Client: The target is the tape measure protein from an unclassified Pseudonocardia.

Target sequence: MTLTGLYGSAQDAGDMMERLKRLSSNSPIEYQAYAKASQQLAYMGVKGQQAEDVLRNVGASITNAGGDSSAMERANDALLRMVNSGRVYASDLQQLS

Starting minibinder: MTPEERRELVEEARRRAREVAEKRGGRMSDMLIVASAIIDAPTASPALLRFGKRTIQRLLAEP

This is the structural model for those sequences.
């Protein structure tokens, strides 16, 4: 599990894992898909409640369109592309936290 | 970004995502959906809102 490394604390990572489990239990999207998205957000410096709110909104948009875990995987790819293709350098992303 | 500006940008991005999905689908539609979800999040920081806004504006400018 890479969330512990990204969060820097087993407690903080564990708290996030609980948030992800709640998101997946209320959704056709599996925990694994939420966990991958959470790793991408953590890499950007987006963690905790902010990450949960983003993921709730992404998941809601997907399920409102009839999607499931496979649509969430495409959303994960989109997030990666937005980070890599923008003119955002590491220093700019670090200011998100 | 004011709340009104945020709502308008989200609405425009969602409308464009629909058009793209209906005509050709794919990654641009996915990126617009994700960027809209980011800036619509109630706890999004100013830096995250700036990132989402720039992303949407770039995508909307593409042919």
């Amino acid at each position: 599990m890479t969330l512990t490394g990204l969060y820097g604390s087993a407690q903080d990572a564990g708290d996030m894992m609980e948030r992800l489990k709640r998101l997946s239990s209320n959704s056709p999207i599996e925990y694994q898909a939420y966990a991958k998205a959470s790793q991408q957000l953590a890499y950007m410096g987006v963690k905790g409640q902010q990450a949960e709110d983003v993921l709730r909104n992404v998941g809601a948009s997907i399920t409102n369109a009839g999607g499931d875990s496979s649509a969430m995987e495409r959303a994960n790819d989109a997030l990666l592309r937005m980070v890599n293709s923008g003119r955002v350098y590491a220093s700019d992303l670090q200011q998100l936290s | 970004m004011t709340p009104e500006e945020r709502r308008e940008l989200v609405e425009e991005a969602r409308r464009r995502a629909r058009e793209v999905a209906e005509k050709r689908g794919g990654r641009m539609s996915d990126m617009l959906i994700v960027a809209s979800a980011i800036i619509d999040a109630p706890t999004a920081s100013p830096a995250l809102l700036r990132f989402g806004k720039r992303t949407i504006q770039r995508l909307l400018a593409e042919p």

Consultant: All the structures and binding effects discussed here are computed predictions, not measurements.

Client: The first candidate changes the binder with T43Y, A47L and R58D. How does it fare?

Consultant: T43, in a loop, hydrogen-bonds to target D53. In helix 3, A47 rests against target L96 and R58 grazes target S85. Together the changes are predicted to be deleterious, and no reliable pose emerges. Losing the threonine's hydrogen bond may contribute. The starting design remains the template, the best design so far.

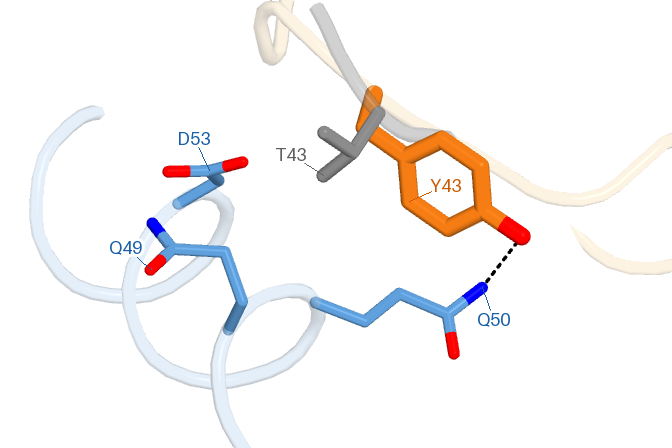
T43Y near target Q49, Q50 and D53, with the old side chain gray, the new one orange and target residues blue. Only one of the repeated predictions is pictured each time, with dashes for its possible hydrogen bonds; the discussion ignores those that don't recur across predictions.

Client: What about A37M with S45M?

Consultant: A37, in helix 2, lies against target N57 and V58, its backbone hydrogen-bonded to N57. Loop residue S45 hydrogen-bonds to target Q50. The pair is expected to reduce affinity, and the binder's placement becomes uncertain. Methionine may crowd position 37, and it lacks serine's hydroxyl at 45.

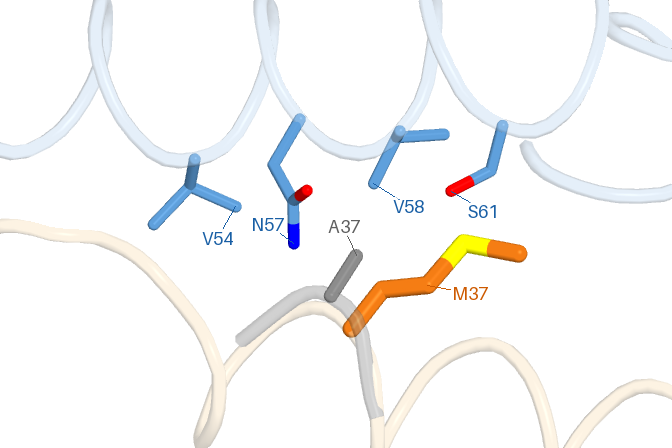
A37M beside target V54, N57, V58 and S61.

Client: And M31K with I39M?

Consultant: Both are in helix 2, where M31 touches target A78 and M82 and I39 has no stable target contact. This is a predicted gain, so both changes enter the template. K31 keeps the same partners, probably through the hydrocarbon part of its side chain. M39 stays off the interface, but neighboring I38 now meets target V54. The helix may sit better, though neither change can be credited alone.

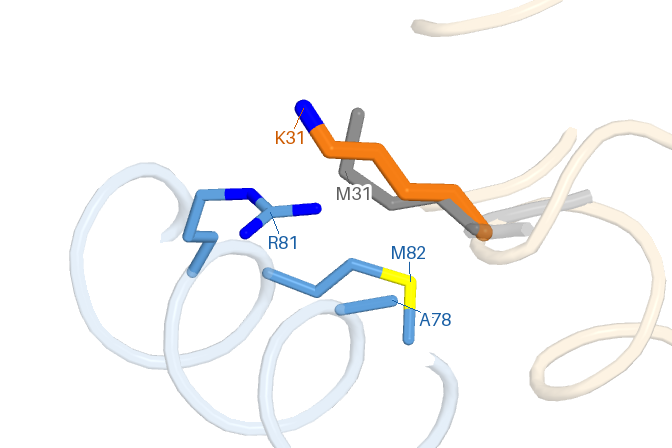
M31K with target A78, R81 and M82.

Client: What happens with A37V and R54K?

Consultant: A37 faces target N57 and V58, while R54, in helix 3, touches target Y89 and forms a salt bridge with target D92. The predicted loss is large, with no dependable pose. Lysine keeps the charge, so I suspect the branched valine, which needs more room than alanine.

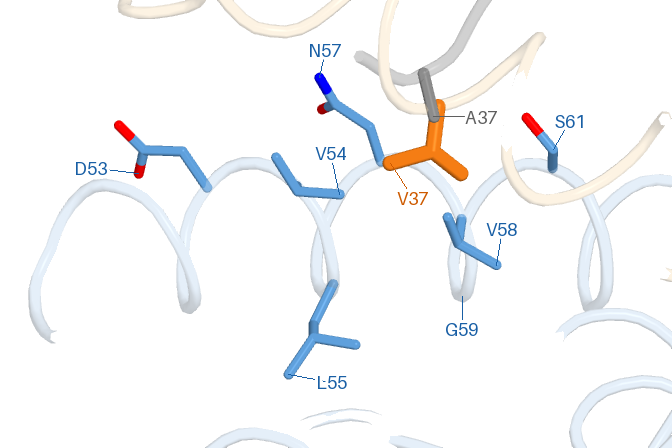
A37V, laid onto the earlier design's pose, with target D53, V54, L55, N57, V58, G59 and S61.

Client: How about E8R, L32F and A37G?

Consultant: Neither E8 in helix 1 nor L32 in helix 2 steadily touches the target, and A37 is the alanine beside target N57 and V58. This candidate is expected to enhance affinity greatly and becomes the template. G37 keeps the backbone bond to N57, while R8 and F32 stay out of contact. Binder I33 gains target V58, and binder F51 gains target L79. Binder D30 loses its salt bridge to target R74, and binder K31 and R50 leave target A78 and D92, respectively. Glycine plausibly lets the helix settle closer, but its effect is not isolated.

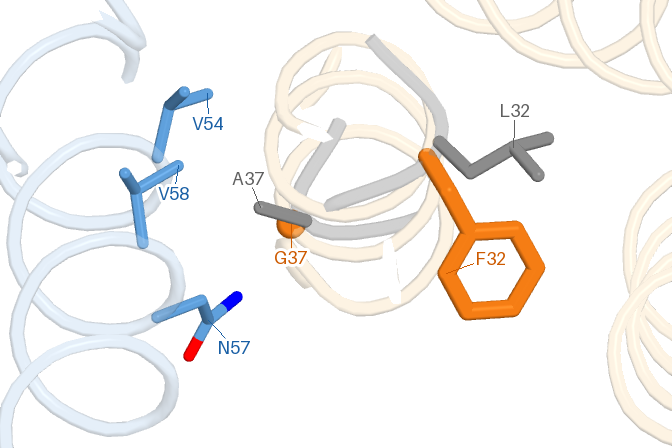
A37G and L32F with target V54, N57 and V58.

Client: What do L48I, T55S and R58A do?

Consultant: All lie in helix 3. L48 contacts target V46 and Q50, T55 contacts target M82, and R58 brushes target G86. The set is predicted to be strongly deleterious and gives no trustworthy pose. Altered branching at 48 and a missing methyl at 55 could both loosen the packing.

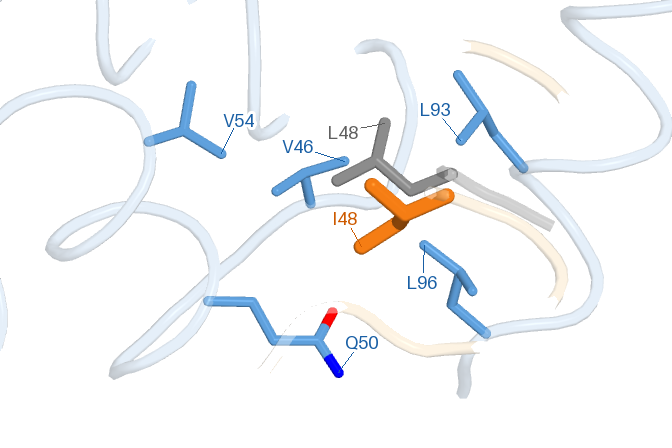
L48I among target V46, Q50, V54, L93 and L96.

Client: And D30Y, V34I and A41V?

Consultant: In helix 2, D30 touches target R74, and V34 nestles among target A75, L79 and M82. Loop residue A41 meets target D53 and V54. A large loss is predicted. Those partners all remain, with Y30 adding target A71 and A75 and I34 adding target A78, but binder F51 loses target L79 and V83. Extra bulk may prop the binder away from that hydrophobic patch.

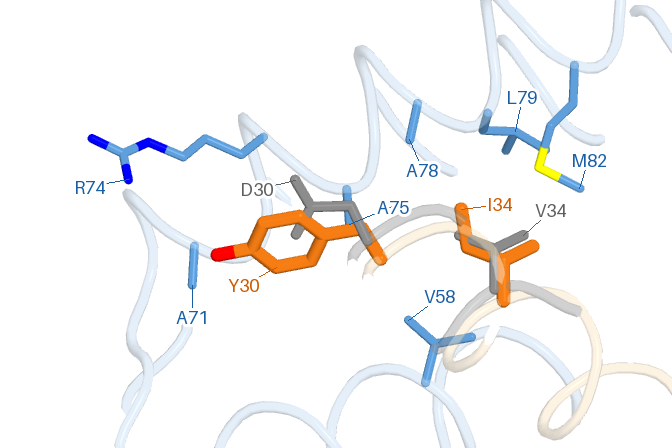
V34I and D30Y with target V58, A71, R74, A75, A78, L79 and M82.

Client: What does F51L do alone?

Consultant: F51 reaches from helix 3 to target M44, L79, M82, V83 and V88. The change is expected to reduce affinity. Leucine retains only M82 and V83, and binder I33 loses target V58. Binder D30 regains its salt bridge to target R74, although binder R27 also nears that like charge. Leucine seems unable to cover the patch as the broad ring does.

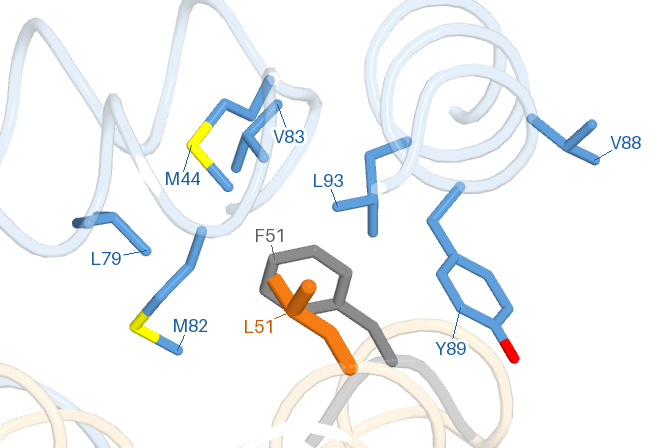
F51L with target M44, L79, M82, V83, V88, Y89 and L93.

Client: Suppose the changes are V34M, D40S and A44S.

Consultant: V34 sits against target A75, L79 and M82. D40 in helix 2 and A44 in the loop only skim target N57 and Q50, respectively. Predicted affinity falls sharply, and the pose is unresolved. A long methionine may not fit valine's space, though the serines could matter too.

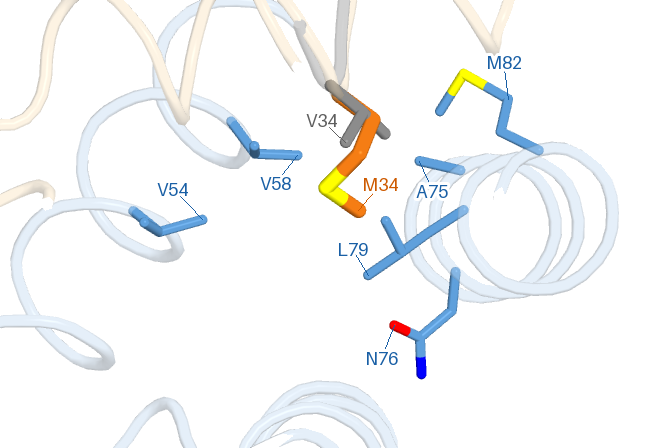
V34M with target V54, V58, A75, N76, L79 and M82.

Client: How does M28F with F51Y compare?

Consultant: Loop residue M28 lightly touches target S61, and F51 covers the patch around target M82. This is a large predicted loss. F28 has no steady partner, and Y51 keeps only target V88. Binder V34 also loses target L79, and binder T55 loses target M82. Tyrosine's hydroxyl is probably costly to bury among nonpolar side chains.

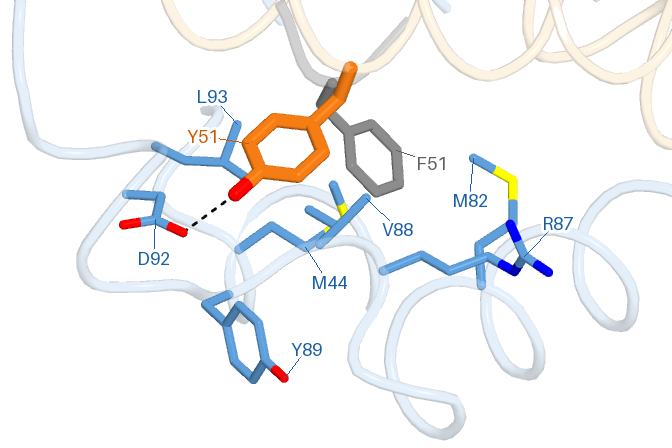
F51Y with target M44, M82, R87, V88, Y89, D92 and L93.

Client: What about K31R, P42K and L48N?

Consultant: K31 leans on target M82, loop residue P42 on target D53, and L48 on target V46 and Q50. These changes are expected to reduce affinity greatly, leaving no clear binding arrangement. Asparagine may spoil a hydrophobic contact, and removing proline may loosen the loop.

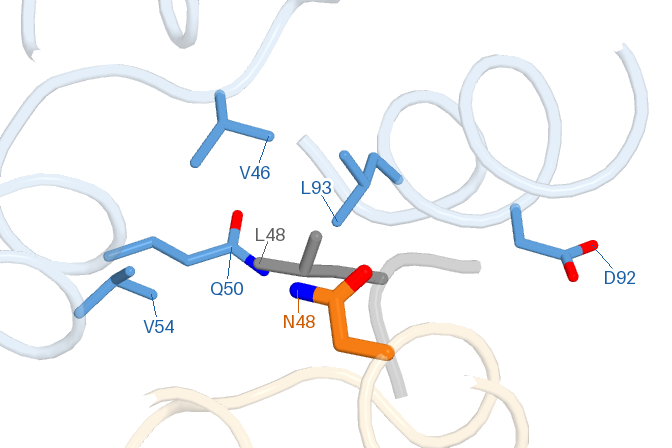
L48N with target V46, Q50, V54, D92 and L93.

Client: And F51M with R54S?

Consultant: F51 spans its hydrophobic patch, while R54 only grazes target V88 in this template. The pair is predicted to be strongly deleterious. M51 holds just target M82 and V83, and S54 brushes target Y89. Binder D40 gains contact with target N57, but binder G37 loses its bond there and binder I33 leaves target V58. A flexible chain appears to be a poor substitute for the ring.

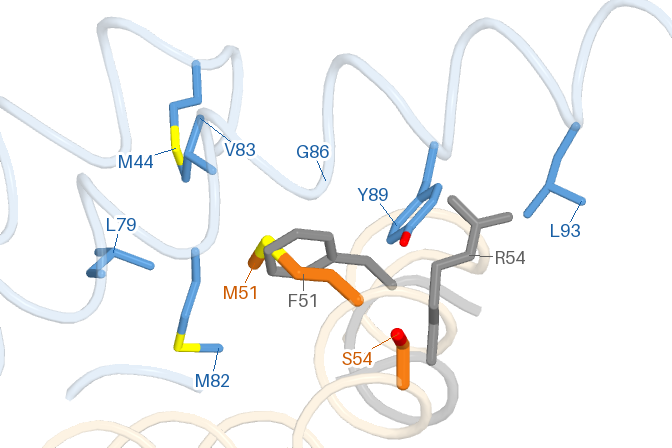
F51M and R54S with target M44, L79, M82, V83, G86, Y89 and L93.

Client: What does R58S do by itself?

Consultant: R58 makes only glancing contact with target G86. The change is a predicted loss. S58 has no steady partner, binder R54 settles against target Y89, and binder R27 approaches the like-charged target R74. So faint an original contact hardly explains the result; serine may support the helix less well.

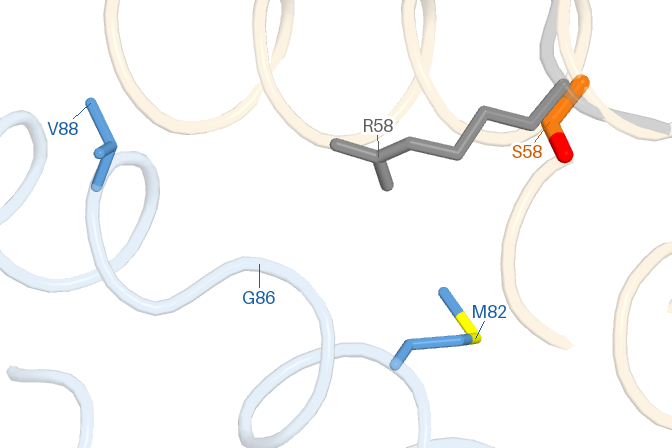
R58S near target M82, G86 and V88.

Client: How about M28G, F51M and R58H together?

Consultant: M28 and R58 skim target S61 and G86, respectively, and F51 occupies the patch around target M82. Affinity is expected to drop substantially. G28 and H58 make no stable contacts, and M51 touches target M44 and L93. Binder L48 also gains L93, and binder R54 gains target Y89. Losing the ring is again a plausible cause, though not an isolated one.

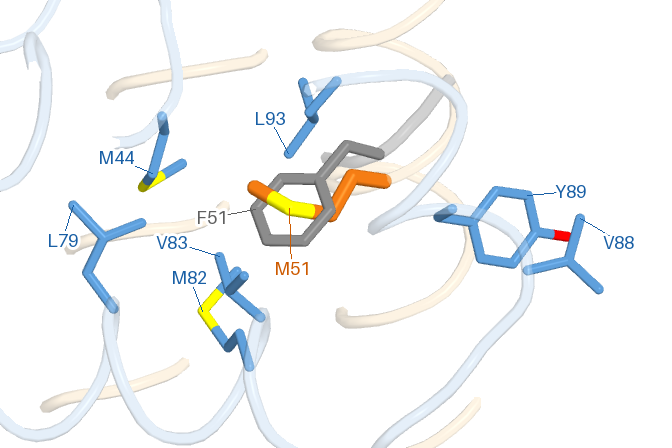
F51M with target M44, L79, M82, V83, V88, Y89 and L93.

Client: And R58V alone?

Consultant: This replaces the same arginine at the edge of target G86, and the predicted loss is large. V58 just reaches target Y89. Binder A47 and R54 gain target L96 and Y89, respectively, while binder R27 again nears target R74. The contacts offer no clear explanation, but valine's low preference for helices could contribute.

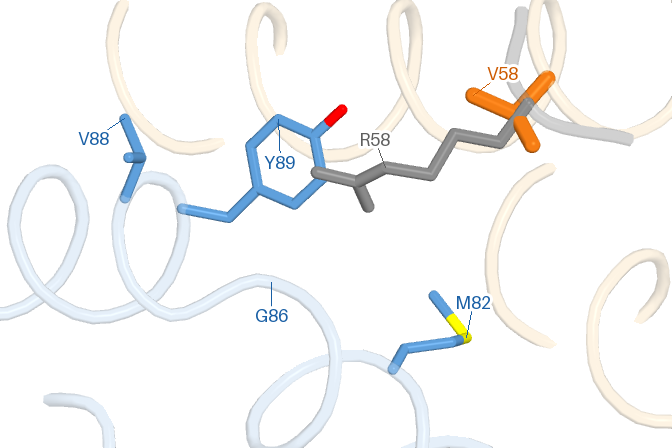
R58V near target M82, G86, V88 and Y89.

Client: What follows from A47Q and L48M?

Consultant: In the template, A47 lies against target D92 and L93, and L48 against target V46 and Q50. The candidate is predicted to be highly deleterious. M48 keeps its partners, but Q47 has none. Binder S45 loses its hydrogen bonds to target Q50 and binder A41 leaves target V54, although the backbone of binder T43 now bonds to Q50. The longer side chains may displace the adjoining loop.

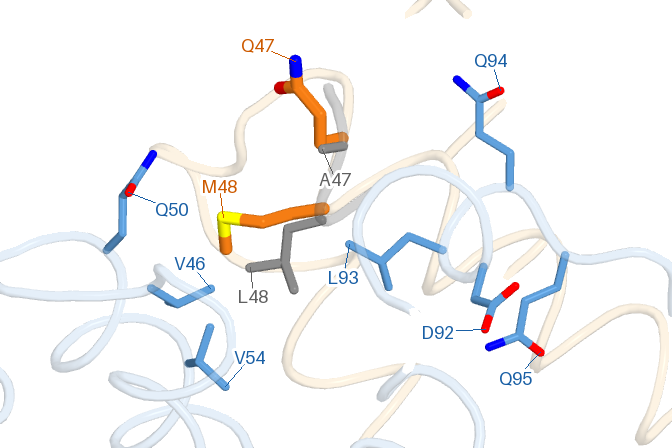
L48M and A47Q with target V46, Q50, V54, D92, L93, Q94 and Q95.

Client: What about I33R with G37I?

Consultant: In helix 2, I33 touches target V58, and the G37 backbone bonds to target N57. The pair is expected to reduce affinity severely, and the binder cannot be placed reliably. Isoleucine probably crowds the close approach at 37, while arginine brings charge to a nonpolar contact.

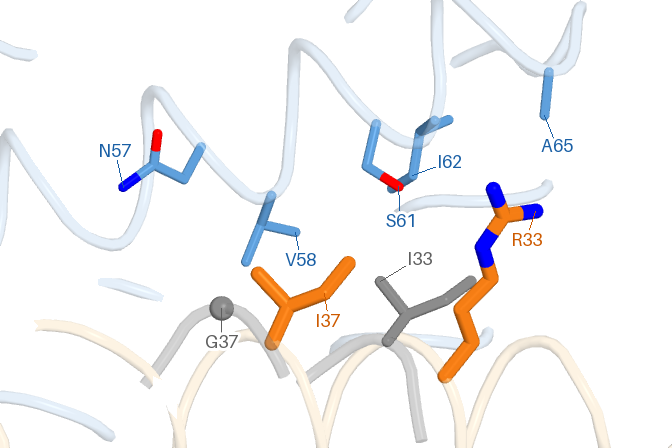
G37I and I33R with target N57, V58, S61, I62 and A65.

Client: How does R16L fare?

Consultant: R16 is in helix 1, with no lasting target contact. The change is predicted to be beneficial and joins the template. L16 has no steady target partner either, so contacts do not explain the gain. It might stabilize the binder's own fold.

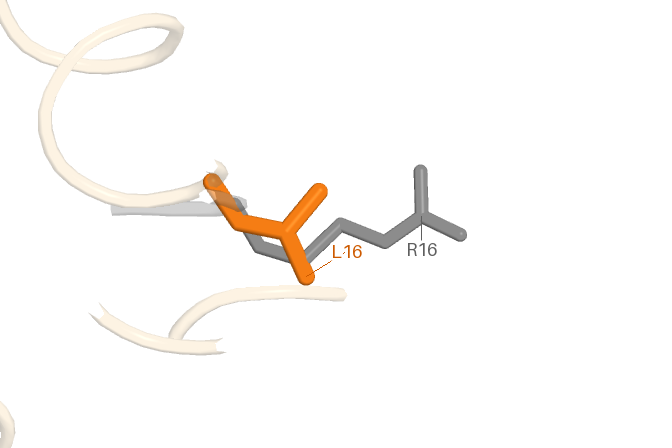
R16L, with no target residue close enough to draw.

Client: And M28R?

Consultant: In this template, loop residue M28 has no consistent contact with the target. The change is predicted to be neutral, so the template keeps methionine. R28 also finds no partner, which suggests this side chain contributes little to the interface.

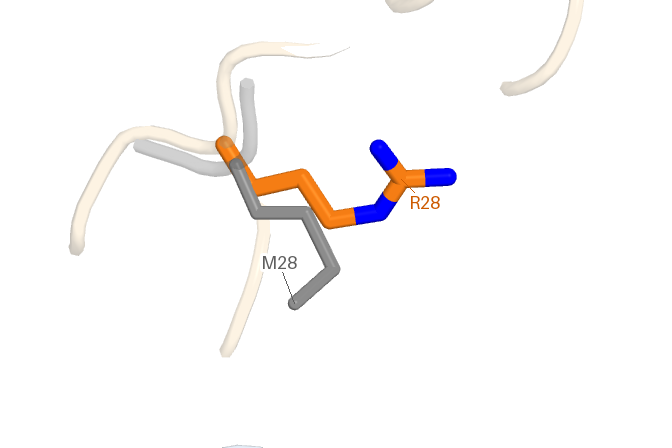
M28R, with no target residue near enough to show.

Client: Which design is best overall?

Consultant: The one carrying E8R, R16L, M31K, L32F, A37G and I39M. It shows a large predicted gain over the start, and its interface is modelled with confidence.

Final sequence: MTPEERRRLVEEARRLAREVAEKRGGRMSDKFIVASGIMDAPTASPALLRFGKRTIQRLLAEP

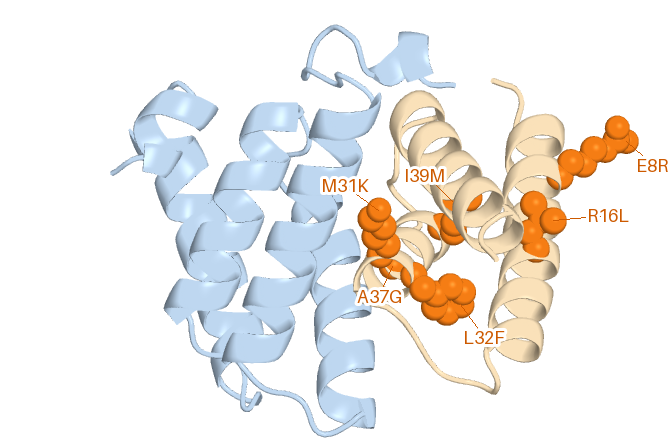
The whole final complex, with the target pale blue, the binder pale orange and side chains that differ from the start as orange spheres.

Client: What does this target want from a binder?

Consultant: The predictions favor closely fitted hydrophobic packing. Binder V34 meets target A75, L79 and M82, binder I33 and I38 meet target V58 and V54, and binder L48 meets target V46 and Q50. F51 rests on target M82 and V83, with binder K31 and T55 also touching M82. Phenylalanine is favored at 51, since leucine alone is a predicted loss, as is every candidate with methionine or tyrosine there.

They also favor keeping the hydrogen bonds from the backbones of binder G37 and D40 to target N57, from binder T43 to target D53, and from binder S45 to target Q50, with compact A41 and P42 in the loop. Glycine looks best at 37, although it arrives with other changes. Arginine is preferred at binder position 58 and leucine at 16, despite little or no target contact.

The predictions argue against serine or valine at 58 and, less certainly because those changes come in groups, against added bulk at 34, 37 or 47 and against replacing L48.